A methionine marked one end of the binding site, its flexible, nonpolar side chain set among the leucines and glutamates of a helix. The target was a co-chaperone HscB C-terminal oligomerisation domain-containing protein from Chitinophaga, and the design was a 78-residue minibinder. All structures and outcomes here were computed from predicted interfaces, not measured.

Target sequence: MEYLDQLKGILEPGENFPLPELFKMEMLALTERLLELEMAASAEERAQFEKQVHELMGRQFLEVSEDIQAYARGKASLGQVTLLKEYYVKQKYCLRIMERLSTFASRDQVS

Starting binder: QSRLEKKGERAAERVVEVDPGGKKLAEKLKKIVKRLVKKEKAGLITPEQIDRMIDIIDDPEDVLVLNISVDQIEKMFS

Binder helices 2 and 3 lay along a nonpolar strip running from target Leu28 through Leu35 to that methionine, Met39. Helix 3 also reached target Arg96 and Arg100, and helix 4 met the region around target Leu11 and Tyr88. Each candidate carried substitutions in the parent sequence, meaning the best binder up to that point.

The first candidate changed Gln49 to Gly in helix 3. The glutamine had rested against target Glu38 and hydrogen-bonded to the backbone of Glu38 and Met39. Computed binding stayed about level. Glycine only grazed target Leu35, but binder Lys39 gained a salt bridge to target Glu36 and binder Thr46 reached target Met39, perhaps compensating for the lost bonds.

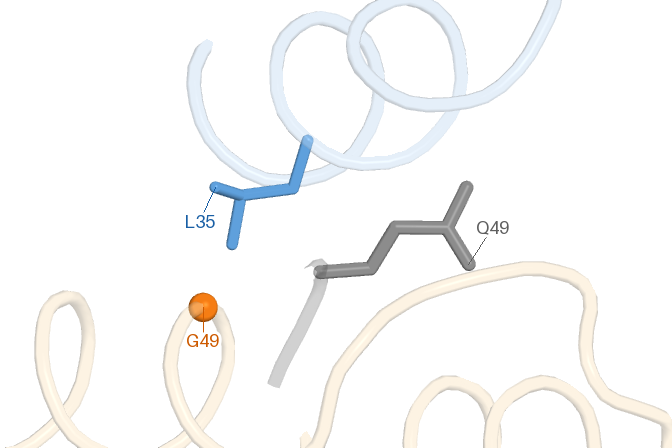
Gln49 to Gly, with the old side chain gray, the new residue orange and target Leu35 blue. These views use one predicted model apiece and draw its polar contacts as dashes; the text counts only contacts that most of the models share.

Leu25 to Ile altered a helix 2 residue that touched target Lys24, Met25 and Leu28. The candidate ranked alongside the parent sequence. Isoleucine kept target Lys24 and Met25 but lost Leu28, suggesting that the patch tolerated a differently branched side chain of equal size.

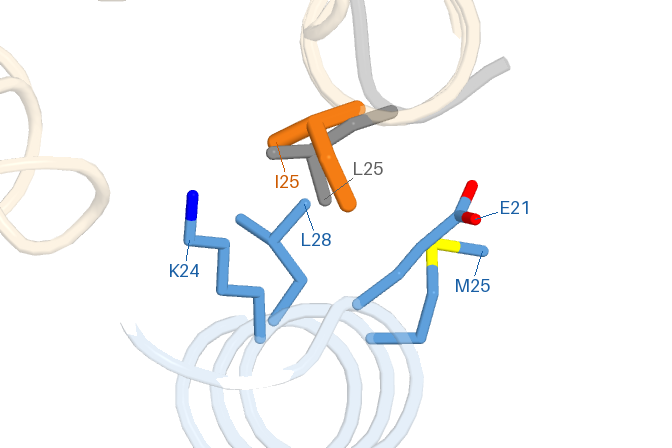
Leu25 to Ile, with target Glu21, Lys24, Met25 and Leu28.

Leu66 to Lys put a charge in a binder loop, where the leucine had only brushed target Lys24. By the model, binding was about as likely as before. Lysine found no lasting partner, so its charge probably stayed in solvent, while binder Leu64 came against target Lys24.

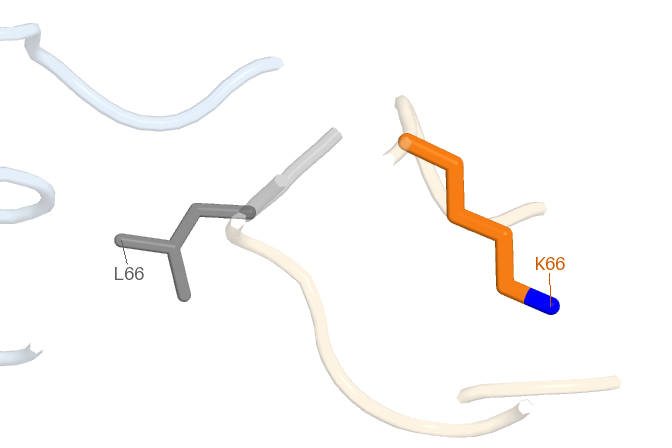
Leu66 to Lys, with no target residue near enough to draw.

Glu48 to Gln in helix 3 was paired with Glu74 to Ser in helix 4. Glu48 had no regular contact, whereas Glu74 leaned on target Tyr88 and hydrogen-bonded to it. The pair roughly matched the parent sequence in silico. Neither new residue engaged the target, and binder Ser69 met target Asn16. The hydrogen bond seemed dispensable, as exposed ones often are because water competes for them.

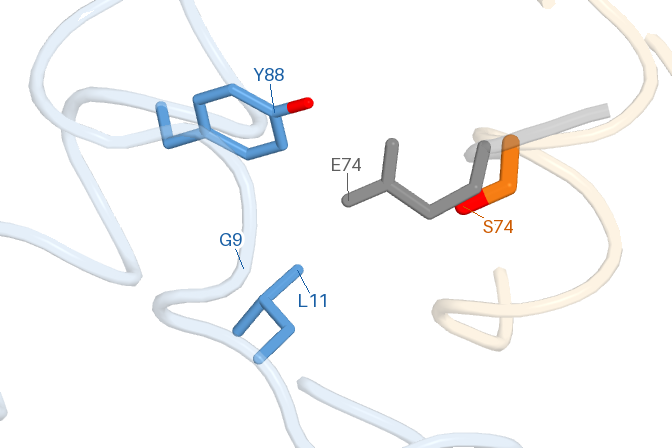
Glu74 to Ser, with target Gly9, Leu11 and Tyr88.

Leu29 to Val shortened a helix 2 side chain lying against target Leu28. Computed binding hardly moved. Valine still reached the same leucine, which probably explained the tolerance.

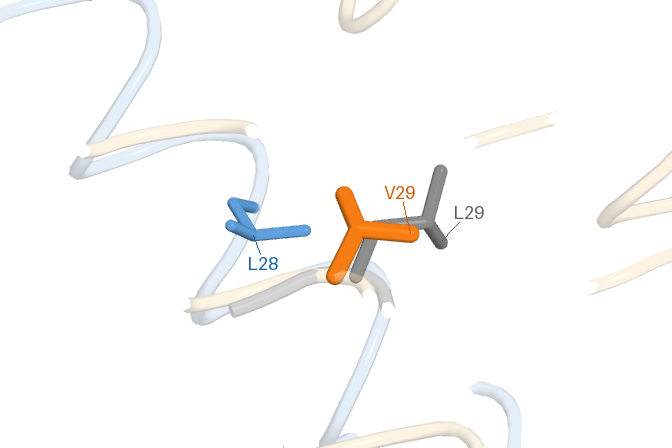
Leu29 to Val, with target Leu28.

Another candidate combined Arg35 to Met in helix 2 with Val65 to Ile in a loop. The arginine had formed a salt bridge with target Glu32, and the valine had skimmed target Lys24. This candidate ranked far lower. It could not be placed reliably on the target, so its contacts were unknown. Removing the charge opposite target Glu32 was a plausible cause, but neither substitution was tested alone.

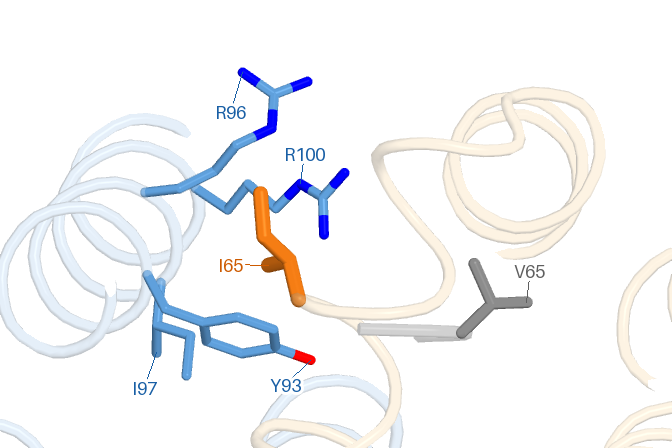
Val65 to Ile, with target Tyr93, Arg96, Ile97 and Arg100.

Arg52 to Tyr replaced a helix 3 residue in mixed surroundings: it touched target Glu38 and Phe104 and formed a salt bridge with Glu38, but sat near the positive target Arg107. Computed binding went up, and this became the parent sequence. Tyrosine lay against target Thr31 and Arg100, and binder Asp19 no longer sat near the like charge of target Glu21. New ring contacts and reduced repulsion may have outweighed the lost salt bridge in this background.

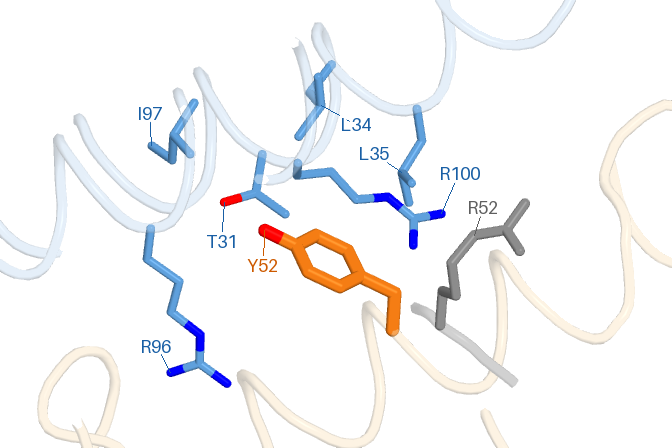
Arg52 to Tyr, with target Thr31, Leu34, Leu35, Arg96, Ile97 and Arg100.

Arg35 to Lys preserved the positive charge that paired with target Glu32. The candidate underperformed in silico. Lysine still made the salt bridge, and binder Lys28 gained a contact with target Ala29, so the contacts did not explain the decline. Arginine's broader hydrogen-bonding group may have suited this pose better.

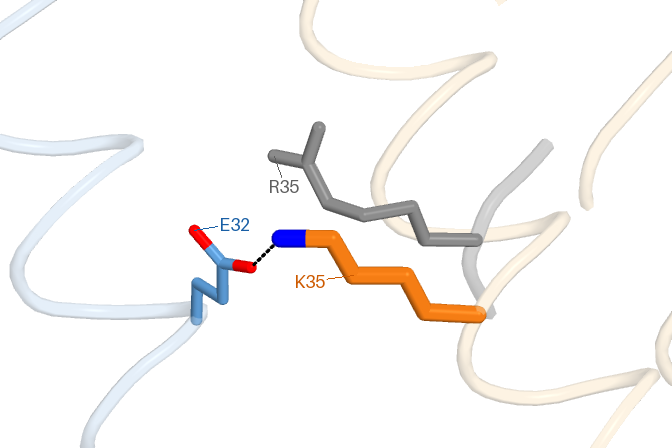
Arg35 to Lys, with target Glu32.

Lys39 to Arg in helix 2 came with Leu44 to Tyr in the following loop. In this parent sequence, the lysine formed a salt bridge with target Glu36 and the leucine lightly touched target Met39. By the model, the candidate was far less likely to bind. No dependable arrangement of the complex emerged. Both replacements were bulkier and might have crowded this end of the site, though their effects could not be separated.

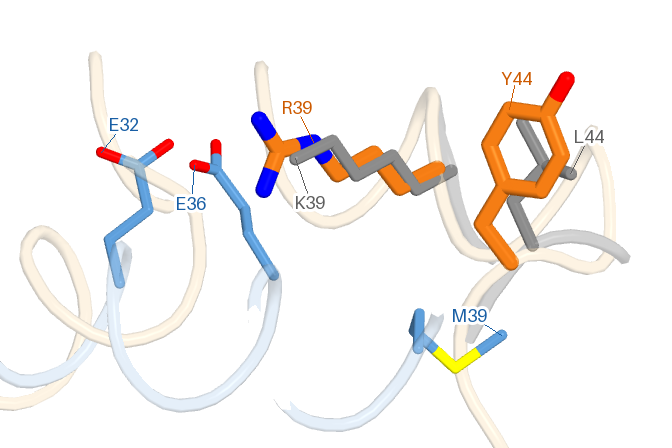
Lys39 to Arg and Leu44 to Tyr, with target Glu32, Glu36 and Met39.

Pro60 to Leu changed a helix 3 residue that had no consistent contact with the target. The candidate ranked higher and was carried forward, with Tyr52, as the parent sequence. Leucine settled against target Leu28 and Thr31, and the binder shifted. Binder Arg35 gained a salt bridge to target Glu36, binder Tyr52 reached target Arg107, and binder Leu66 met target Pro18, while binder Val70 lost its contact and backbone hydrogen bond with target Glu15. Proline lacks the amide hydrogen that a helix uses for bonding, so leucine may have steadied the helix as well as covering nonpolar surface.

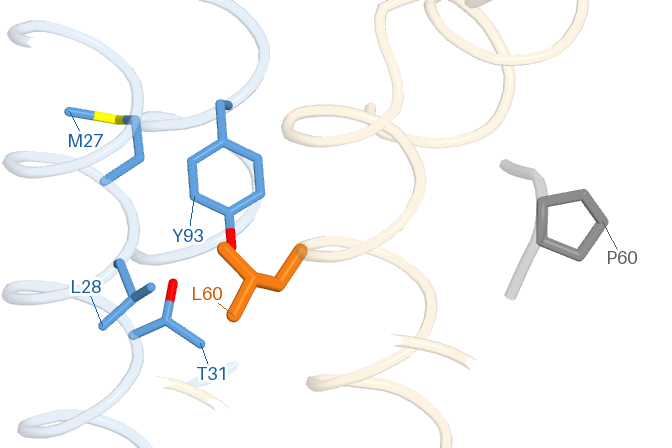
Pro60 to Leu, with target Met27, Leu28, Thr31 and Tyr93.

Ile45 to Lys in a loop was combined with Met53 to Leu in helix 3. Both old residues had pressed against target Met39, and the binder methionine also contacted target Leu35 and Glu38. Computed binding went down. Lysine held no stable contact, and leucine only grazed target Leu35 and Glu38. Reduced nonpolar cover around target Met39 was the likely cost of the pair, despite a new hydrogen bond from binder Tyr52 to the backbone of target Arg100.

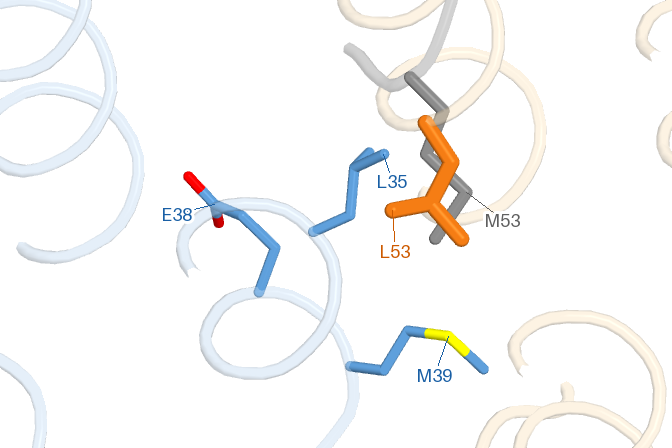
Met53 to Leu, with target Leu35, Glu38 and Met39.

Ser78 to Leu enlarged the binder's C-terminal residue, which had no steady partner. It was expected neither to help nor to hurt. Leucine just brushed target Glu99, presumably burying too little surface to matter.

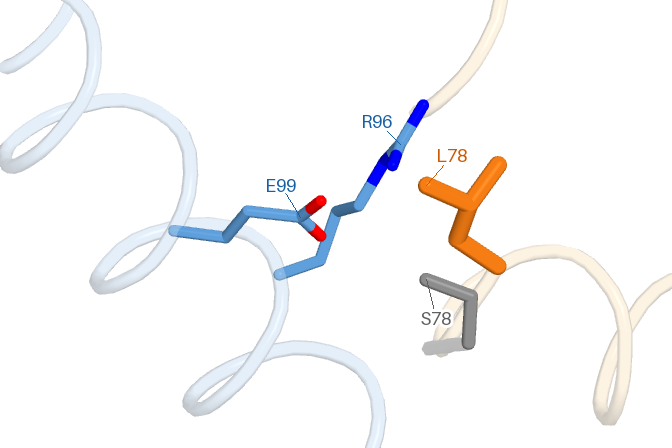
Ser78 to Leu, with target Arg96 and Glu99.

Ile57 to Leu reshaped a helix 3 side chain without a persistent target contact. The ranking was essentially unchanged. Leucine made only a glancing contact with target Leu35, consistent with a position at the margin of the interface.

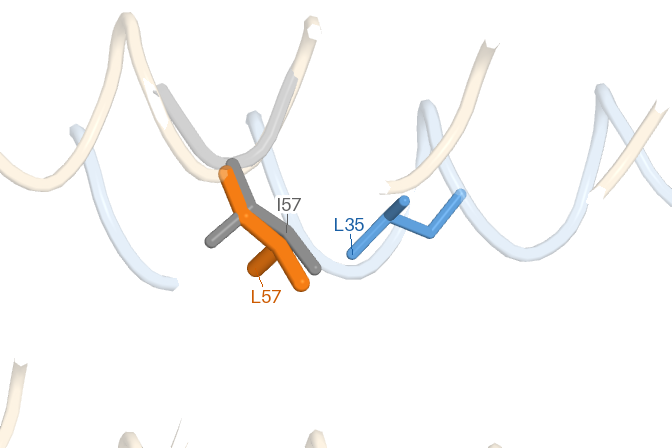
Ile57 to Leu, with target Leu35.

Val63 to Ala and Leu64 to Ile changed two neighbors in helix 3. The valine had rested on target Met27 and Tyr93, while the leucine lay against target Lys24 and hydrogen-bonded to it through its own backbone. Together, the substitutions were expected to hurt. Alanine kept only target Tyr93, and isoleucine merely skimmed target Met27. Binder Leu66 also lost target Pro18 and Leu19, although binder Leu60 picked up Met27. Looser packing at this end of the helix probably contributed, but the decline could not be assigned to either substitution alone.

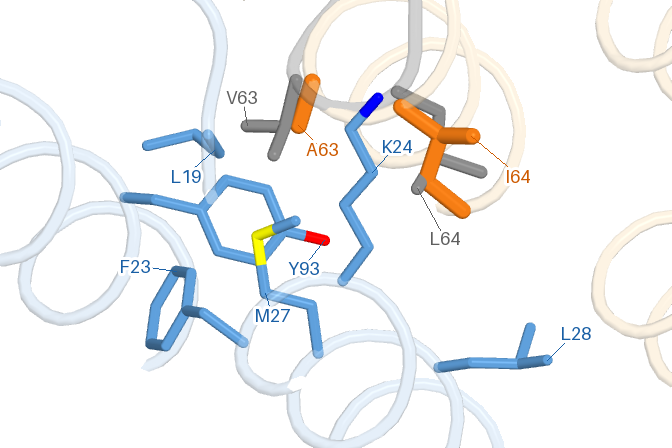
Val63 to Ala and Leu64 to Ile, with target Leu19, Phe23, Lys24, Met27, Leu28 and Tyr93.

Asp55 to Asn removed a negative charge from helix 3, where the aspartate had lightly touched target Arg100. Computed binding held steady. Asparagine kept that faint contact, and binder Asn67 gained a hydrogen bond to target Asn16. Without a salt bridge, the original charge had apparently contributed little.

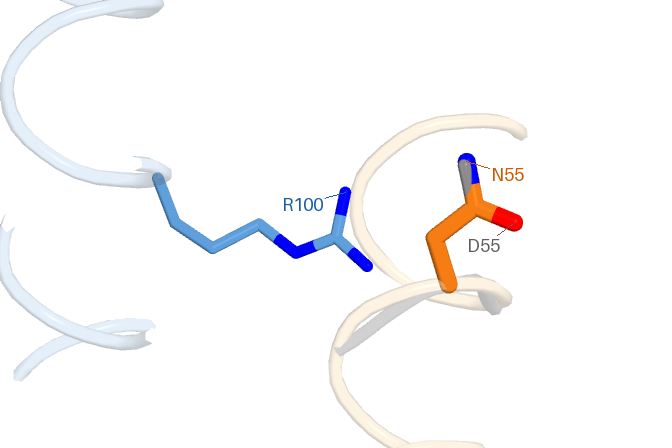
Asp55 to Asn, with target Arg100.

Asn67 to Arg lengthened a loop residue that skimmed target Asn16. The candidate performed much like the parent sequence in silico. Arginine made the same marginal contact and appeared to find no acidic partner.

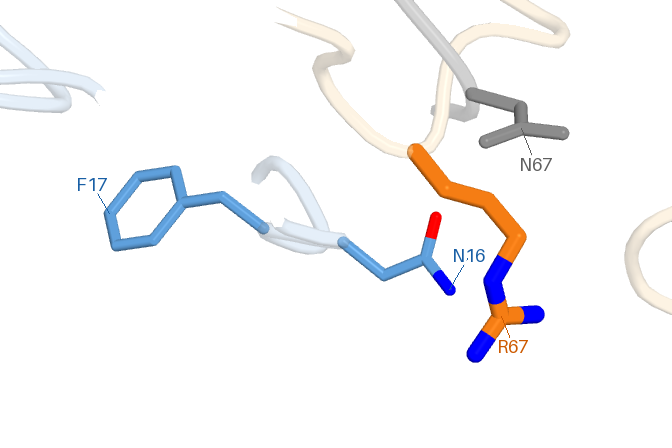
Asn67 to Arg, with target Asn16 and Phe17.

Asn67 to Lys placed a different positive side chain at that position beside target Asn16. It ranked about even with the parent sequence. Lysine scarcely reached target Asn16, and binder Ile73 lost contact with target Tyr88. The similar results for asparagine, arginine and lysine suggested an exposed position with little preference among them.

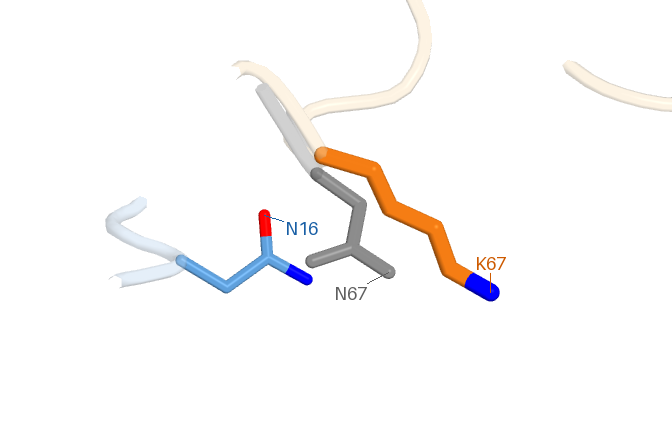
Asn67 to Lys, with target Asn16.

Leu25 to Ile returned alongside Tyr52 to Arg, which restored the starting residue at that position. In this parent sequence, the leucine touched target Lys24 and Met25, and the tyrosine lay against target Thr103 and Arg107. The candidate outperformed the parent sequence in silico and replaced it, retaining Leu60. Isoleucine now spanned target Glu21, Lys24, Met25 and Leu28. Arginine regained its salt bridge with target Glu38, though it again sat near target Arg107. Binder Leu29 and Leu64 met target Leu28, while binder Ile32 lost that contact and binder Leu36 left target Met39. Isoleucine had earlier made no difference and tyrosine had ranked above arginine, so the shift accompanying Leu60 may have changed what suited these positions. Neither substitution was isolated in this background.

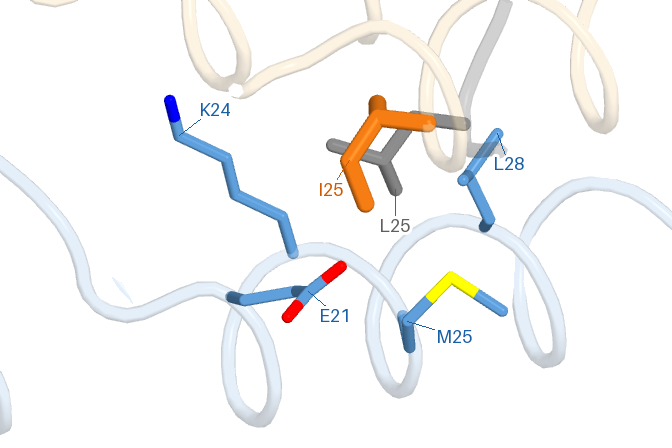
Leu25 to Ile, with target Glu21, Lys24, Met25 and Leu28.

Arg35 to Lys in helix 2 was paired with Val70 to Pro in helix 4. The arginine had formed a salt bridge with target Glu32, and the valine had rested against target Leu11, Glu12 and Pro13. Computed binding was about the same. Both replacements kept those contacts, while binder Leu66 gained target Asn16 and Phe17 and binder Ile73 regained target Tyr88. Lysine had ranked lower in an earlier background, so either its cost depended on the pose or the proline offset it.

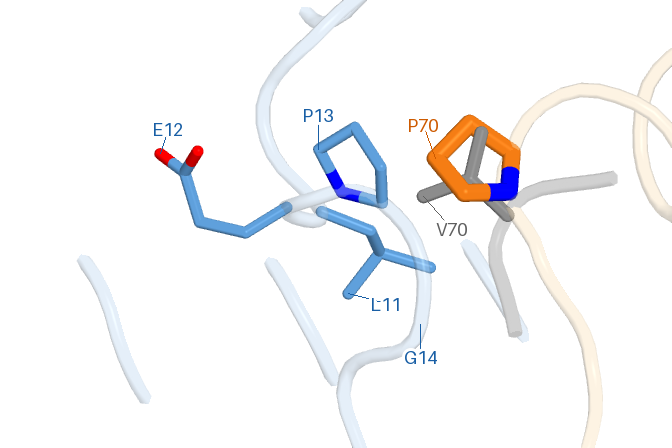
Val70 to Pro, with target Leu11, Glu12, Pro13 and Gly14.

The best design overall was the candidate that combined Leu25 to Ile with the return to Arg52. It differed from the start only by Leu25 to Ile and Pro60 to Leu, yet it ranked far higher, and its interface was predicted with confidence.

Final binder: QSRLEKKGERAAERVVEVDPGGKKIAEKLKKIVKRLVKKEKAGLITPEQIDRMIDIIDDLEDVLVLNISVDQIEKMFS

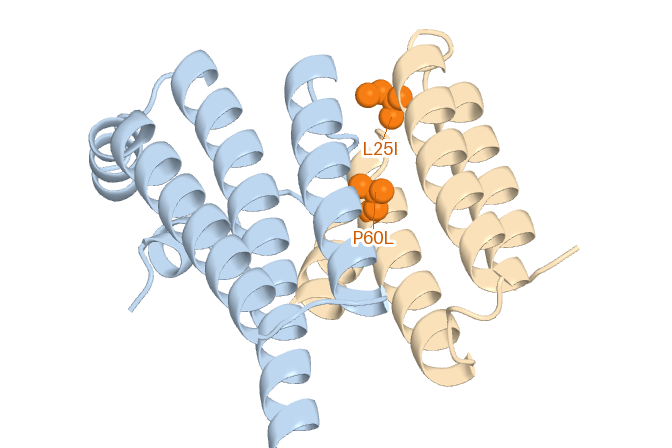
The final complex, with the target pale blue, the binder pale orange, and binder Ile25 and Leu60 as orange spheres.

The predictions favored nonpolar side chains along the target's strip from Met25 to Met39. Binder Ile25, Leu29, Leu60 and Leu64 gathered around target Leu28, with leucine preferred to proline at position 60. Binder Leu36, Met53, Ile56 and Ile57 covered target Leu35, and binder Ile45 and Met53 met target Met39. Beyond the strip, binder Val63 and Phe77 lay against target Tyr93, and binder Val70 and Ile73 against target Leu11.

Complementary charges bordered this core. Binder Lys28 and Arg35 paired with target Glu32, with arginine the safer choice at position 35. Binder Asp59 paired with target Arg96 and Arg100, although it was never varied. Binder Arg52 paired with target Glu38, but the choice between arginine and tyrosine there appeared to depend on the surrounding sequence.

The changes to avoid, by the model, included thinning the nonpolar contacts at binder positions 45 and 53 or 63 and 64, adding bulk at 39 and 44, and removing the charge at 35 while enlarging 65. Each of these warnings came from a pair of substitutions. At binder positions 55, 67 and 78, which made little contact, the substitutions tried left computed binding about where it was.